# Mutating a nanobody against archaeal Rpo4

The target is the archaeal DNA-directed RNA polymerase subunit Rpo4.

Target sequence: MILNKKPVTLAEAREIVEKLDEAEELKHYFKRFTKLTLEQATKLKEELQNLNNAKLKEEHIVKIVDFLPKEREELNLITADANLSEEEANAILEIVKKY

Starting nanobody, numbered sequentially rather than by an antibody scheme: AVQLQASGGGFVQPGGSLRLSCAASGFTFSGLLMGWFRQAPGKEREFVSAIDESDGSTYYADSVKGRFTISRDNSKNTVYLQMNSLRAEDTATYYCARFIWIFGFLGEVGPLALVWGQGTQVTVSS

Co-folded model of the target and the binder:
Amino acid sequence: MILNKKPVTLAEAREIVEKLDEAEELKHYFKRFTKLTLEQATKLKEELQNLNNAKLKEEHIVKIVDFLPKEREELNLITADANLSEEEANAILEIVKKY
Amino acid sequence: AVQLQASGGGFVQPGGSLRLSCAASGFTFSGLLMGWFRQAPGKEREFVSAIDESDGSTYYADSVKGRFTISRDNSKNTVYLQMNSLRAEDTATYYCARFIWIFGFLGEVGPLALVWGQGTQVTVSS
């Protein structure tokens, strides 16, 4: 059972918004809330996908890239429905720490 | 510049039908949707329906499921909303938009409109 909506990361959205005419409130929002560059977000997304963890769905990956959970508690909020093991969660956190 | 041209609104009796159309120009990319929002007087603008431009997936608000059908003409970058079995509560200004799904602060998935079209009035009354 997978979310049928396909959200983009904040970094991807920022790139799109920067191309819009006269969308200054949107540009300000994404400048303020996007933590990673597009290059960093793309790399992090790829690293998380490369774990090849069937429990880790696209929606989890996008949330991780957007919110950069640094601690298990933060990751648990994002991935509660995935039922990750301690080992699986630690692998994700080690990747995120690099950003 | 990107423009959205919405049309097809009008006056109709309860139980009737209308077909809205929205034509877009400009860029496209993976994850981009085209769809409809509506706003009744004194209410917040609400999502109605959308279609994903890349894979054709459709989305409907619960209030319109089974009555409204969204479709796309692949050759014209035009989206249609067939509205059947109209009710008084469907009365609103309908806006088409190009938008993306994003996660909000609380982790919810929601639409973020990138481009809005001009509204078209739909009035359902006896």

All binding outcomes here are computed from predicted structures, not measured.

## I102V and F103Y

Together, I102V and F103Y are predicted to weaken binding relative to the starting nanobody. Both sit in CDR3, where one shortens a branched side chain and the other adds a hydroxyl to a ring. Neither sequence can be placed reliably on Rpo4, so no contacts explain the difference. The start remains the parent sequence.

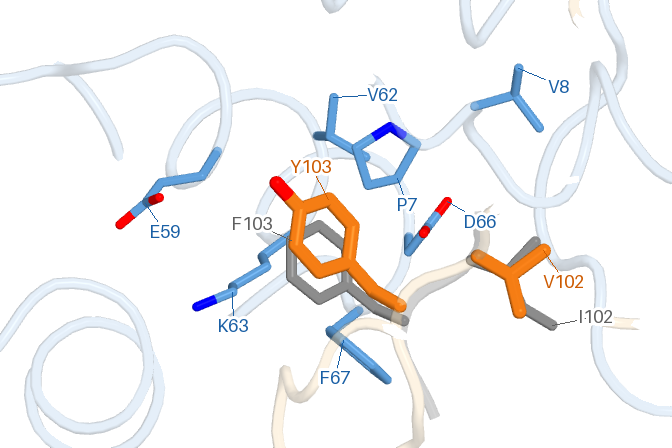
I102V and F103Y with target residues including P7, V8, E59 and K63; old side chains are gray, new ones orange and target residues blue. Throughout, dashed lines are the polar contacts of just the one model drawn; the description keeps to bonds found in a majority of the models.

## V109P

The CDR3 mutation V109P is expected to enhance affinity, and this variant becomes the parent sequence. The nanobody now has a defined placement, in which P109 only grazes target M1 and P7. Such light contact hardly explains the gain. Proline restricts the backbone, so it may favor a loop shape that suits the target.

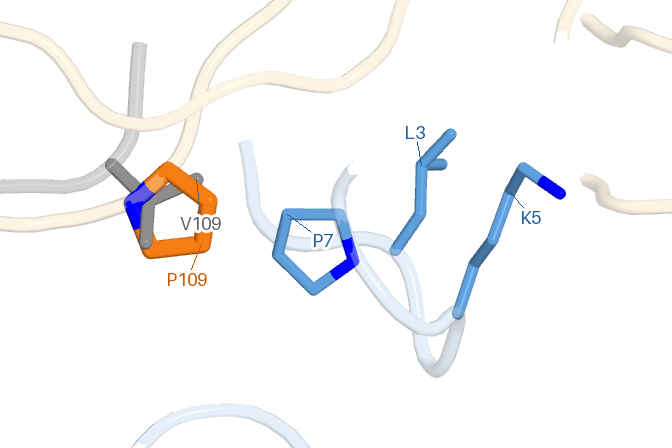
V109P alongside target L3, K5 and P7.

## L33W

In CDR1, L33W is predicted to weaken binding greatly and is discarded. The parent's leucine rests against target K5, whereas the tryptophan variant has no reliable docking position. Lysine offers a hydrocarbon stem that leucine can lie along, and a much larger indole may not fit there.

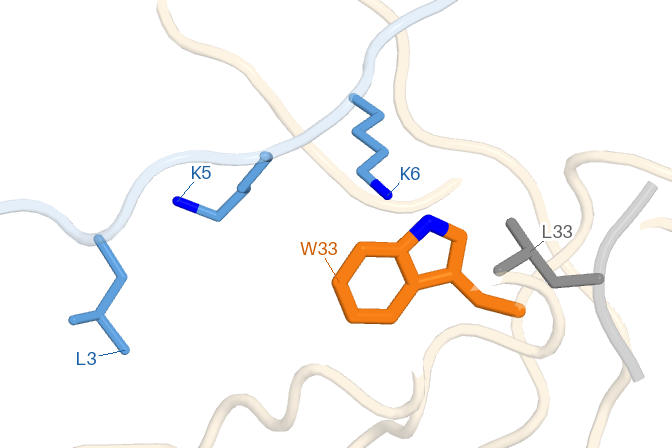
L33W with target L3, K5 and K6.

## F103Y

Made alone, F103Y is expected to reduce affinity, so the parent sequence keeps phenylalanine. That CDR3 ring nestles among target P7, E59, V62 and K63. With tyrosine, the placement of the whole nanobody becomes uncertain, which leaves no basis for saying whether the hydroxyl causes any local trouble.

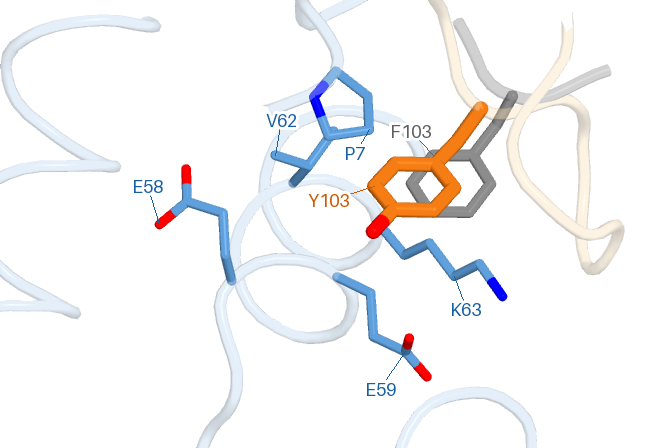
F103Y with target P7, E58, E59, V62 and K63.

## L112Y

Weaker binding is predicted for L112Y in CDR3, and it is not kept. Leucine and tyrosine both contact target L26 and F30, but the surroundings shift. Binder I100 and I102 leave target V8, and binder W101 leaves target I2, while binder Y59 and I100 pick up target N4 and F30, respectively. The larger ring may be nudging CDR3 out of position.

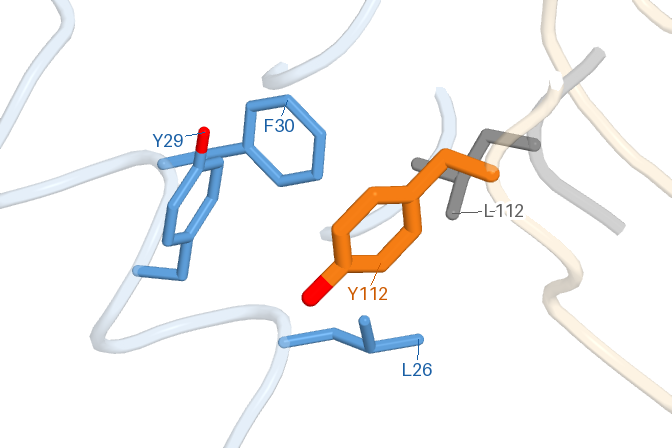
L112Y beside target L26, Y29 and F30.

## F105N

F105N, also in CDR3, is predicted to strengthen binding and joins the parent sequence. Phenylalanine lies against target Y29 and F33, while asparagine merely brushes target F67. However, neighboring binder L106 gains contact with F67 and a backbone hydrogen bond to target K63. Binder F47 also moves from target M1 to I2, and binder P111 loses M1.

Giving up the aromatic contact plausibly lets the adjoining loop settle better. A side chain can look well packed and still hold its neighbors back.

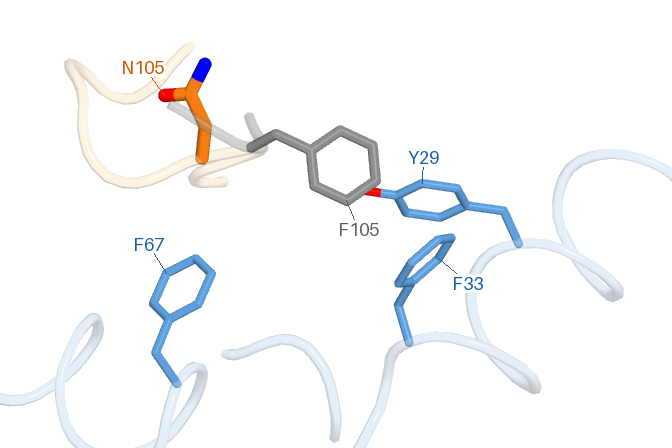
F105N with target Y29, F33 and F67.

## F103Y and G104L

Pairing F103Y with G104L is expected to enhance affinity, and both CDR3 mutations are carried forward. Y103 keeps phenylalanine's target partners, P7, E59, V62 and K63. L104 sits against target Y29, which glycine scarcely reaches. Elsewhere, binder I102 gains target L10, and binder F47 returns from target I2 to M1.

Leucine against an aromatic ring is an appealing explanation, since it covers nonpolar surface, but this variant alone cannot divide the credit.

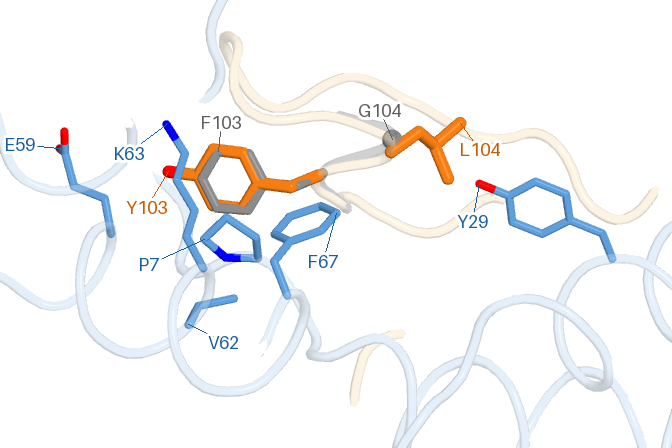
F103Y and G104L with target P7, Y29, E59, V62, K63 and F67.

## L32V and G107R

The combination of L32V in CDR1 and G107R in CDR3 is predicted to weaken binding, and neither is retained. Valine still reaches target I16, as leucine does. G107's backbone hydrogen bond to target K63 gives way to a glancing arginine contact, and binder Y103 loses target E59. Arginine reduces backbone freedom and brings positive charge near a lysine, though the shorter side chain at 32 could also contribute.

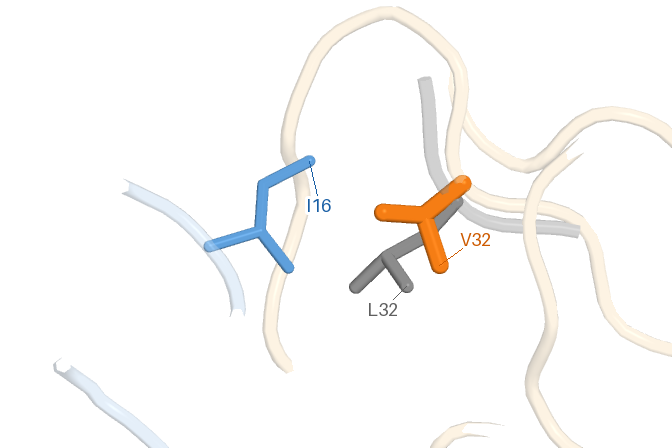
L32V next to target I16.

## Y59N and L114Y

A large drop in affinity is expected from Y59N in CDR2 with L114Y in CDR3, so the parent sequence stands. Y59 contacts target L3 and K5. Asparagine keeps L3 but exchanges K5 for target N4, hydrogen bonding to its backbone. Position 114 stays against target L20, yet binder F27 loses L20 and binder I100 loses target V8. The new hydrogen bond apparently cannot offset the lost packing, and either mutation could be responsible.

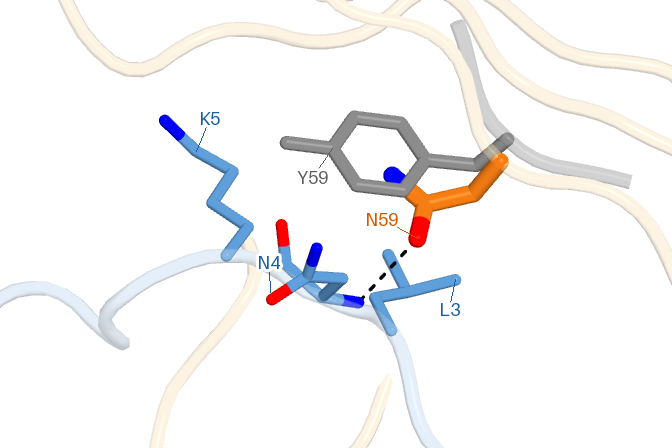
Y59N with target L3, N4 and K5.

## L106Q and L114I

L106Q plus L114I, both in CDR3, is predicted to weaken binding and is set aside. Q106 preserves the backbone hydrogen bond to target K63 and the contacts with target F67 and I78, but loses target L77. I114 keeps target L20 and adds L26. A polar amide probably suits the hydrophobic patch around 106 less well than leucine, although altered branching at 114 may also have a cost.

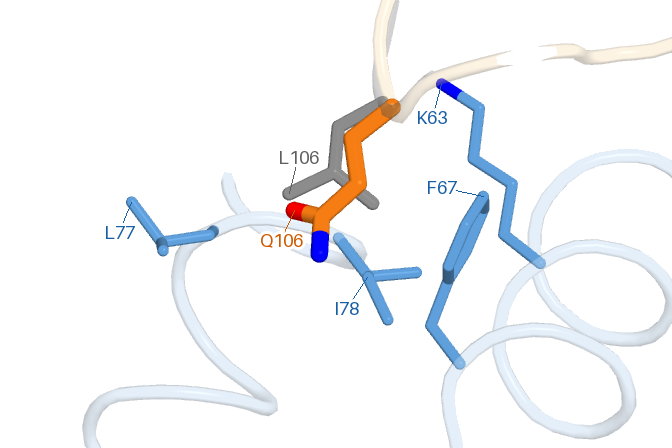
L106Q with target K63, F67, L77 and I78.

## L114Q

On its own, L114Q is expected to reduce affinity sharply, and leucine stays. The side chain switches from target L20 to L26. In CDR1, F27 loses target K19 and L20, and F29 loses target I16. New contacts appear, including a backbone hydrogen bond from binder V2 to target E22, but do not compensate. This suggests that leucine against L20 helps seat both CDR3 and CDR1.

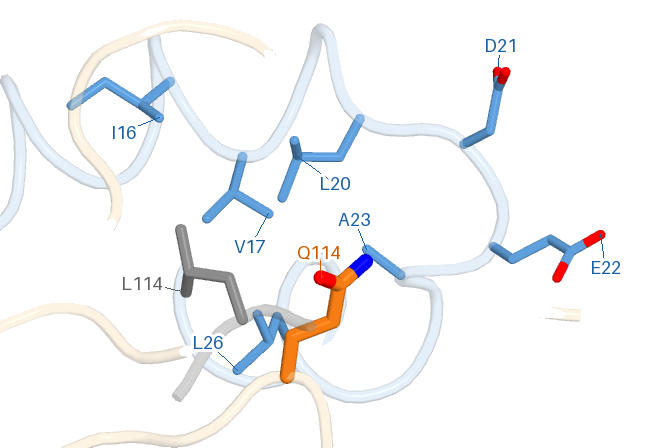
L114Q with target residues including I16, L20, E22 and L26.

## Y103F

The reversion Y103F leaves predicted binding about the same, and the parent sequence keeps tyrosine. Either ring contacts target P7, E59, V62 and K63, though in this variant binder E108 comes near the similarly charged target E59.

Because G104L is still present, this points to L104 as the source of the earlier paired gain. It also shows that context matters: tyrosine is unfavorable before positions 104 and 105 change, and roughly neutral afterward.

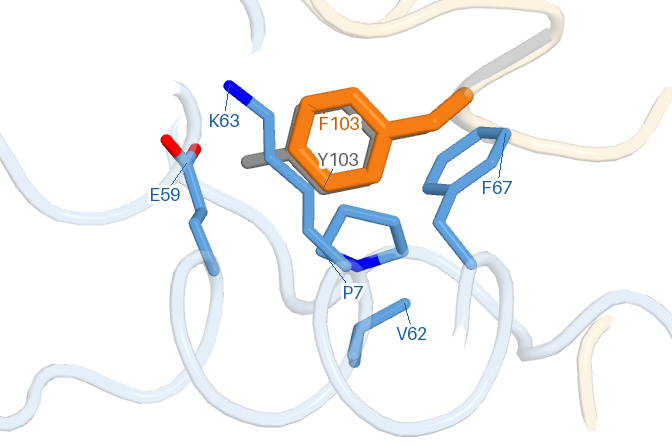
Y103F among target P7, E59, V62, K63 and F67.

## L33Y

Much weaker binding is predicted for L33Y in CDR1, which is dropped. Leucine's contact with target K5 is replaced by a hydrogen bond to the backbone of target K6. Binder D52 loses its salt bridge to K5 and pairs with K6, as does binder D55. Binder Y59 gains a hydrogen bond to the target N4 backbone, while framework F47 loses target M1 and L3.

The added polar contacts look attractive, but they seem to come at the expense of packing along the target's N-terminus. As with tryptophan, the ring may be too bulky.

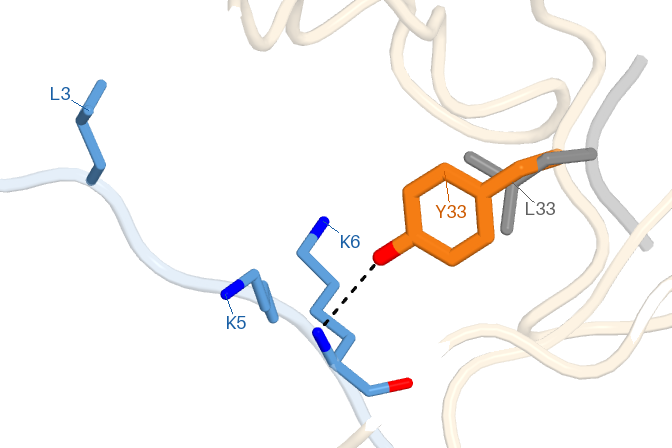
L33Y beside target L3, K5 and K6.

## L114V and V115W

At the end of CDR3, L114V with V115W is expected to reduce affinity, and neither is adopted. V114 retains target L20 and adds L26, while W115, for all its size, only skims L20 as valine does. Binder F27 loses target K19, and binder I100 trades target V8 for I16. The loops appear to shift, but the effect cannot be assigned to one mutation.

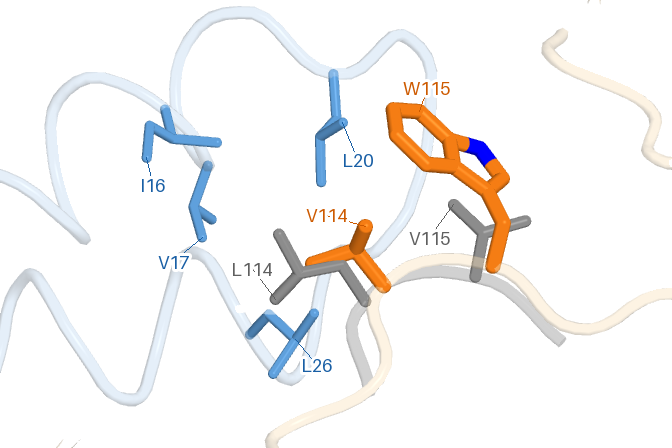
L114V and V115W with target I16, V17, L20 and L26.

## V115I

Predicted affinity is essentially unchanged by V115I, so valine remains in the parent sequence. The longer CDR3 side chain turns a marginal contact with target L20 into a fuller one. Binder F27 and L114 already cover that residue in the parent, perhaps leaving little to gain.

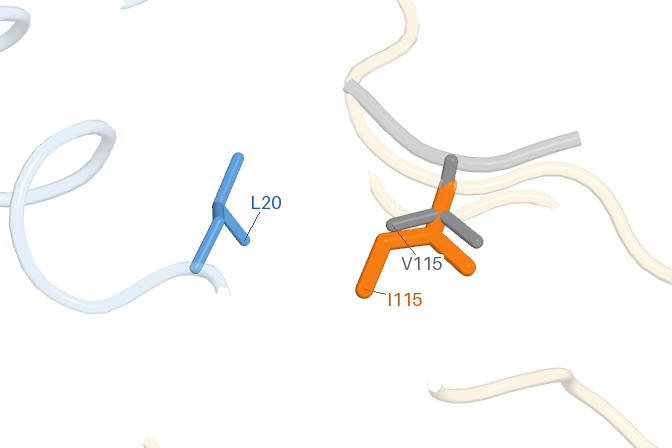
V115I next to target L20.

## Y103H

Y103H is predicted to weaken binding and is not carried forward. Histidine keeps target P7 and K63 but no longer reaches E59 or V62. Binder F27 also loses target L20, and binder I102 loses target L10. Since phenylalanine and tyrosine perform alike in this background, the likely problem is a smaller, more polar ring that fills the site less well.

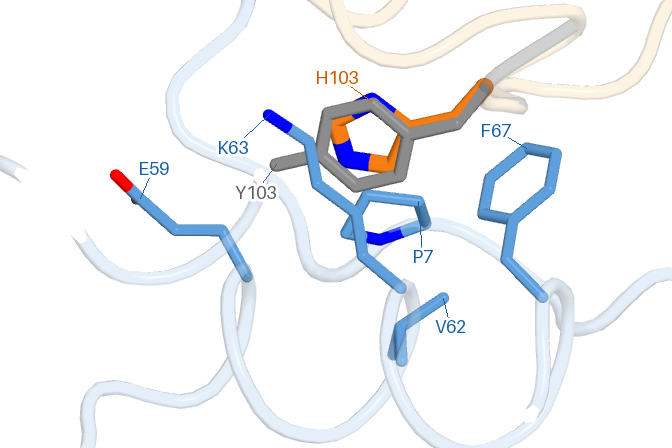
Y103H among target P7, E59, V62, K63 and F67.

## F27R

Lower affinity is expected with F27R in CDR1, and the parent sequence is unchanged. Phenylalanine lies against target K19 and L20. Arginine gives up that packing and puts its positive charge near K19, so lost nonpolar contact and repulsion probably both matter. Farther off, binder L114 gains target V17 and binder I102 loses target L10.

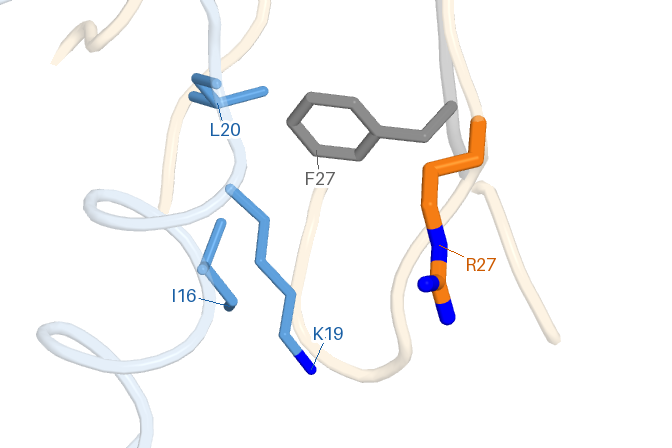
F27R with target I16, K19 and L20.

## L33Y and L104A

Combining L33Y in CDR1 with L104A in CDR3 is predicted to weaken binding severely, and both are discarded. Y33 again swaps target K5 for the K6 backbone, with the same new polar contacts from binder D52, D55 and Y59. Binder F47 loses target M1 and L3, and binder L32 loses target I16. Alanine at 104 gives up target Y29 and only grazes F67. L33Y is already very costly alone, so alanine's share is unclear.

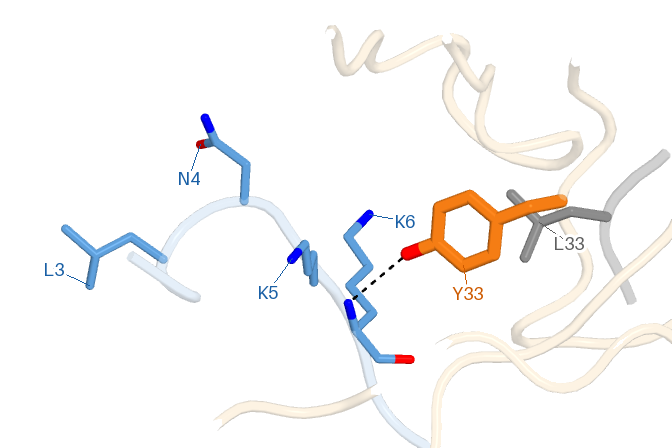
L33Y with target L3, N4, K5 and K6.

## The resulting nanobody

The best design overall carries F103Y, G104L, F105N and V109P: AVQLQASGGGFVQPGGSLRLSCAASGFTFSGLLMGWFRQAPGKEREFVSAIDESDGSTYYADSVKGRFTISRDNSKNTVYLQMNSLRAEDTATYYCARFIWIYLNLGEPGPLALVWGQGTQVTVSS

It is predicted to bind far more strongly than the start, with a confidently modelled interface. All of its mutations lie in CDR3.

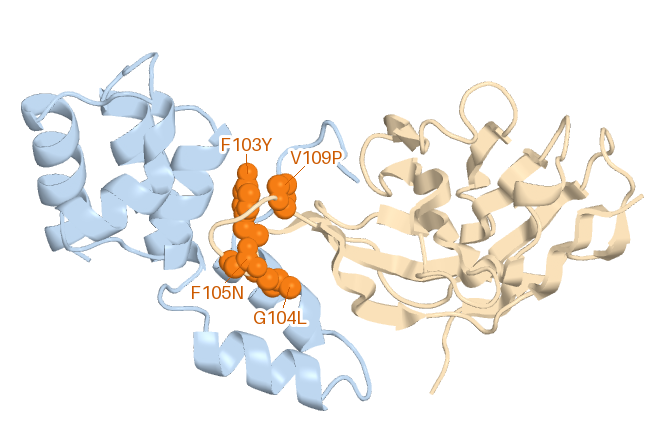
The final complex, with Rpo4 in pale blue, the nanobody in pale orange and side chains that differ from the start as orange spheres.

## What Rpo4 wants from a binder

The predictions favor a largely hydrophobic interface led by CDR3. Binder W101 lies along the target's N-terminal segment and hydrogen bonds to the backbone of K5 and V8, flanked by nonpolar I100 and I102, though no variant tests these individually. The loop does best with phenylalanine or tyrosine at 103, leucine at 104 against target Y29, asparagine rather than phenylalanine at 105, and proline at 109. Binder L106 and G107 offer their backbones to target K63, with L106 also covering target F67, L77 and I78.

Around that core, the models prefer leucine at binder 33 against target K5, at 112 against L26 and F30, and at 114 against L20. Aromatic binder residues complete the surface, F27 by target K19 and L20, and F47 and Y59 by target L3. Binder D52 adds a salt bridge to target K5.

The predictions argue against bulky rings at 33 or 112, histidine at 103, glutamine at 114 and positive charge beside target K19. They also discourage trading established packing for extra hydrogen bonds or salt bridges along the target's N-terminus.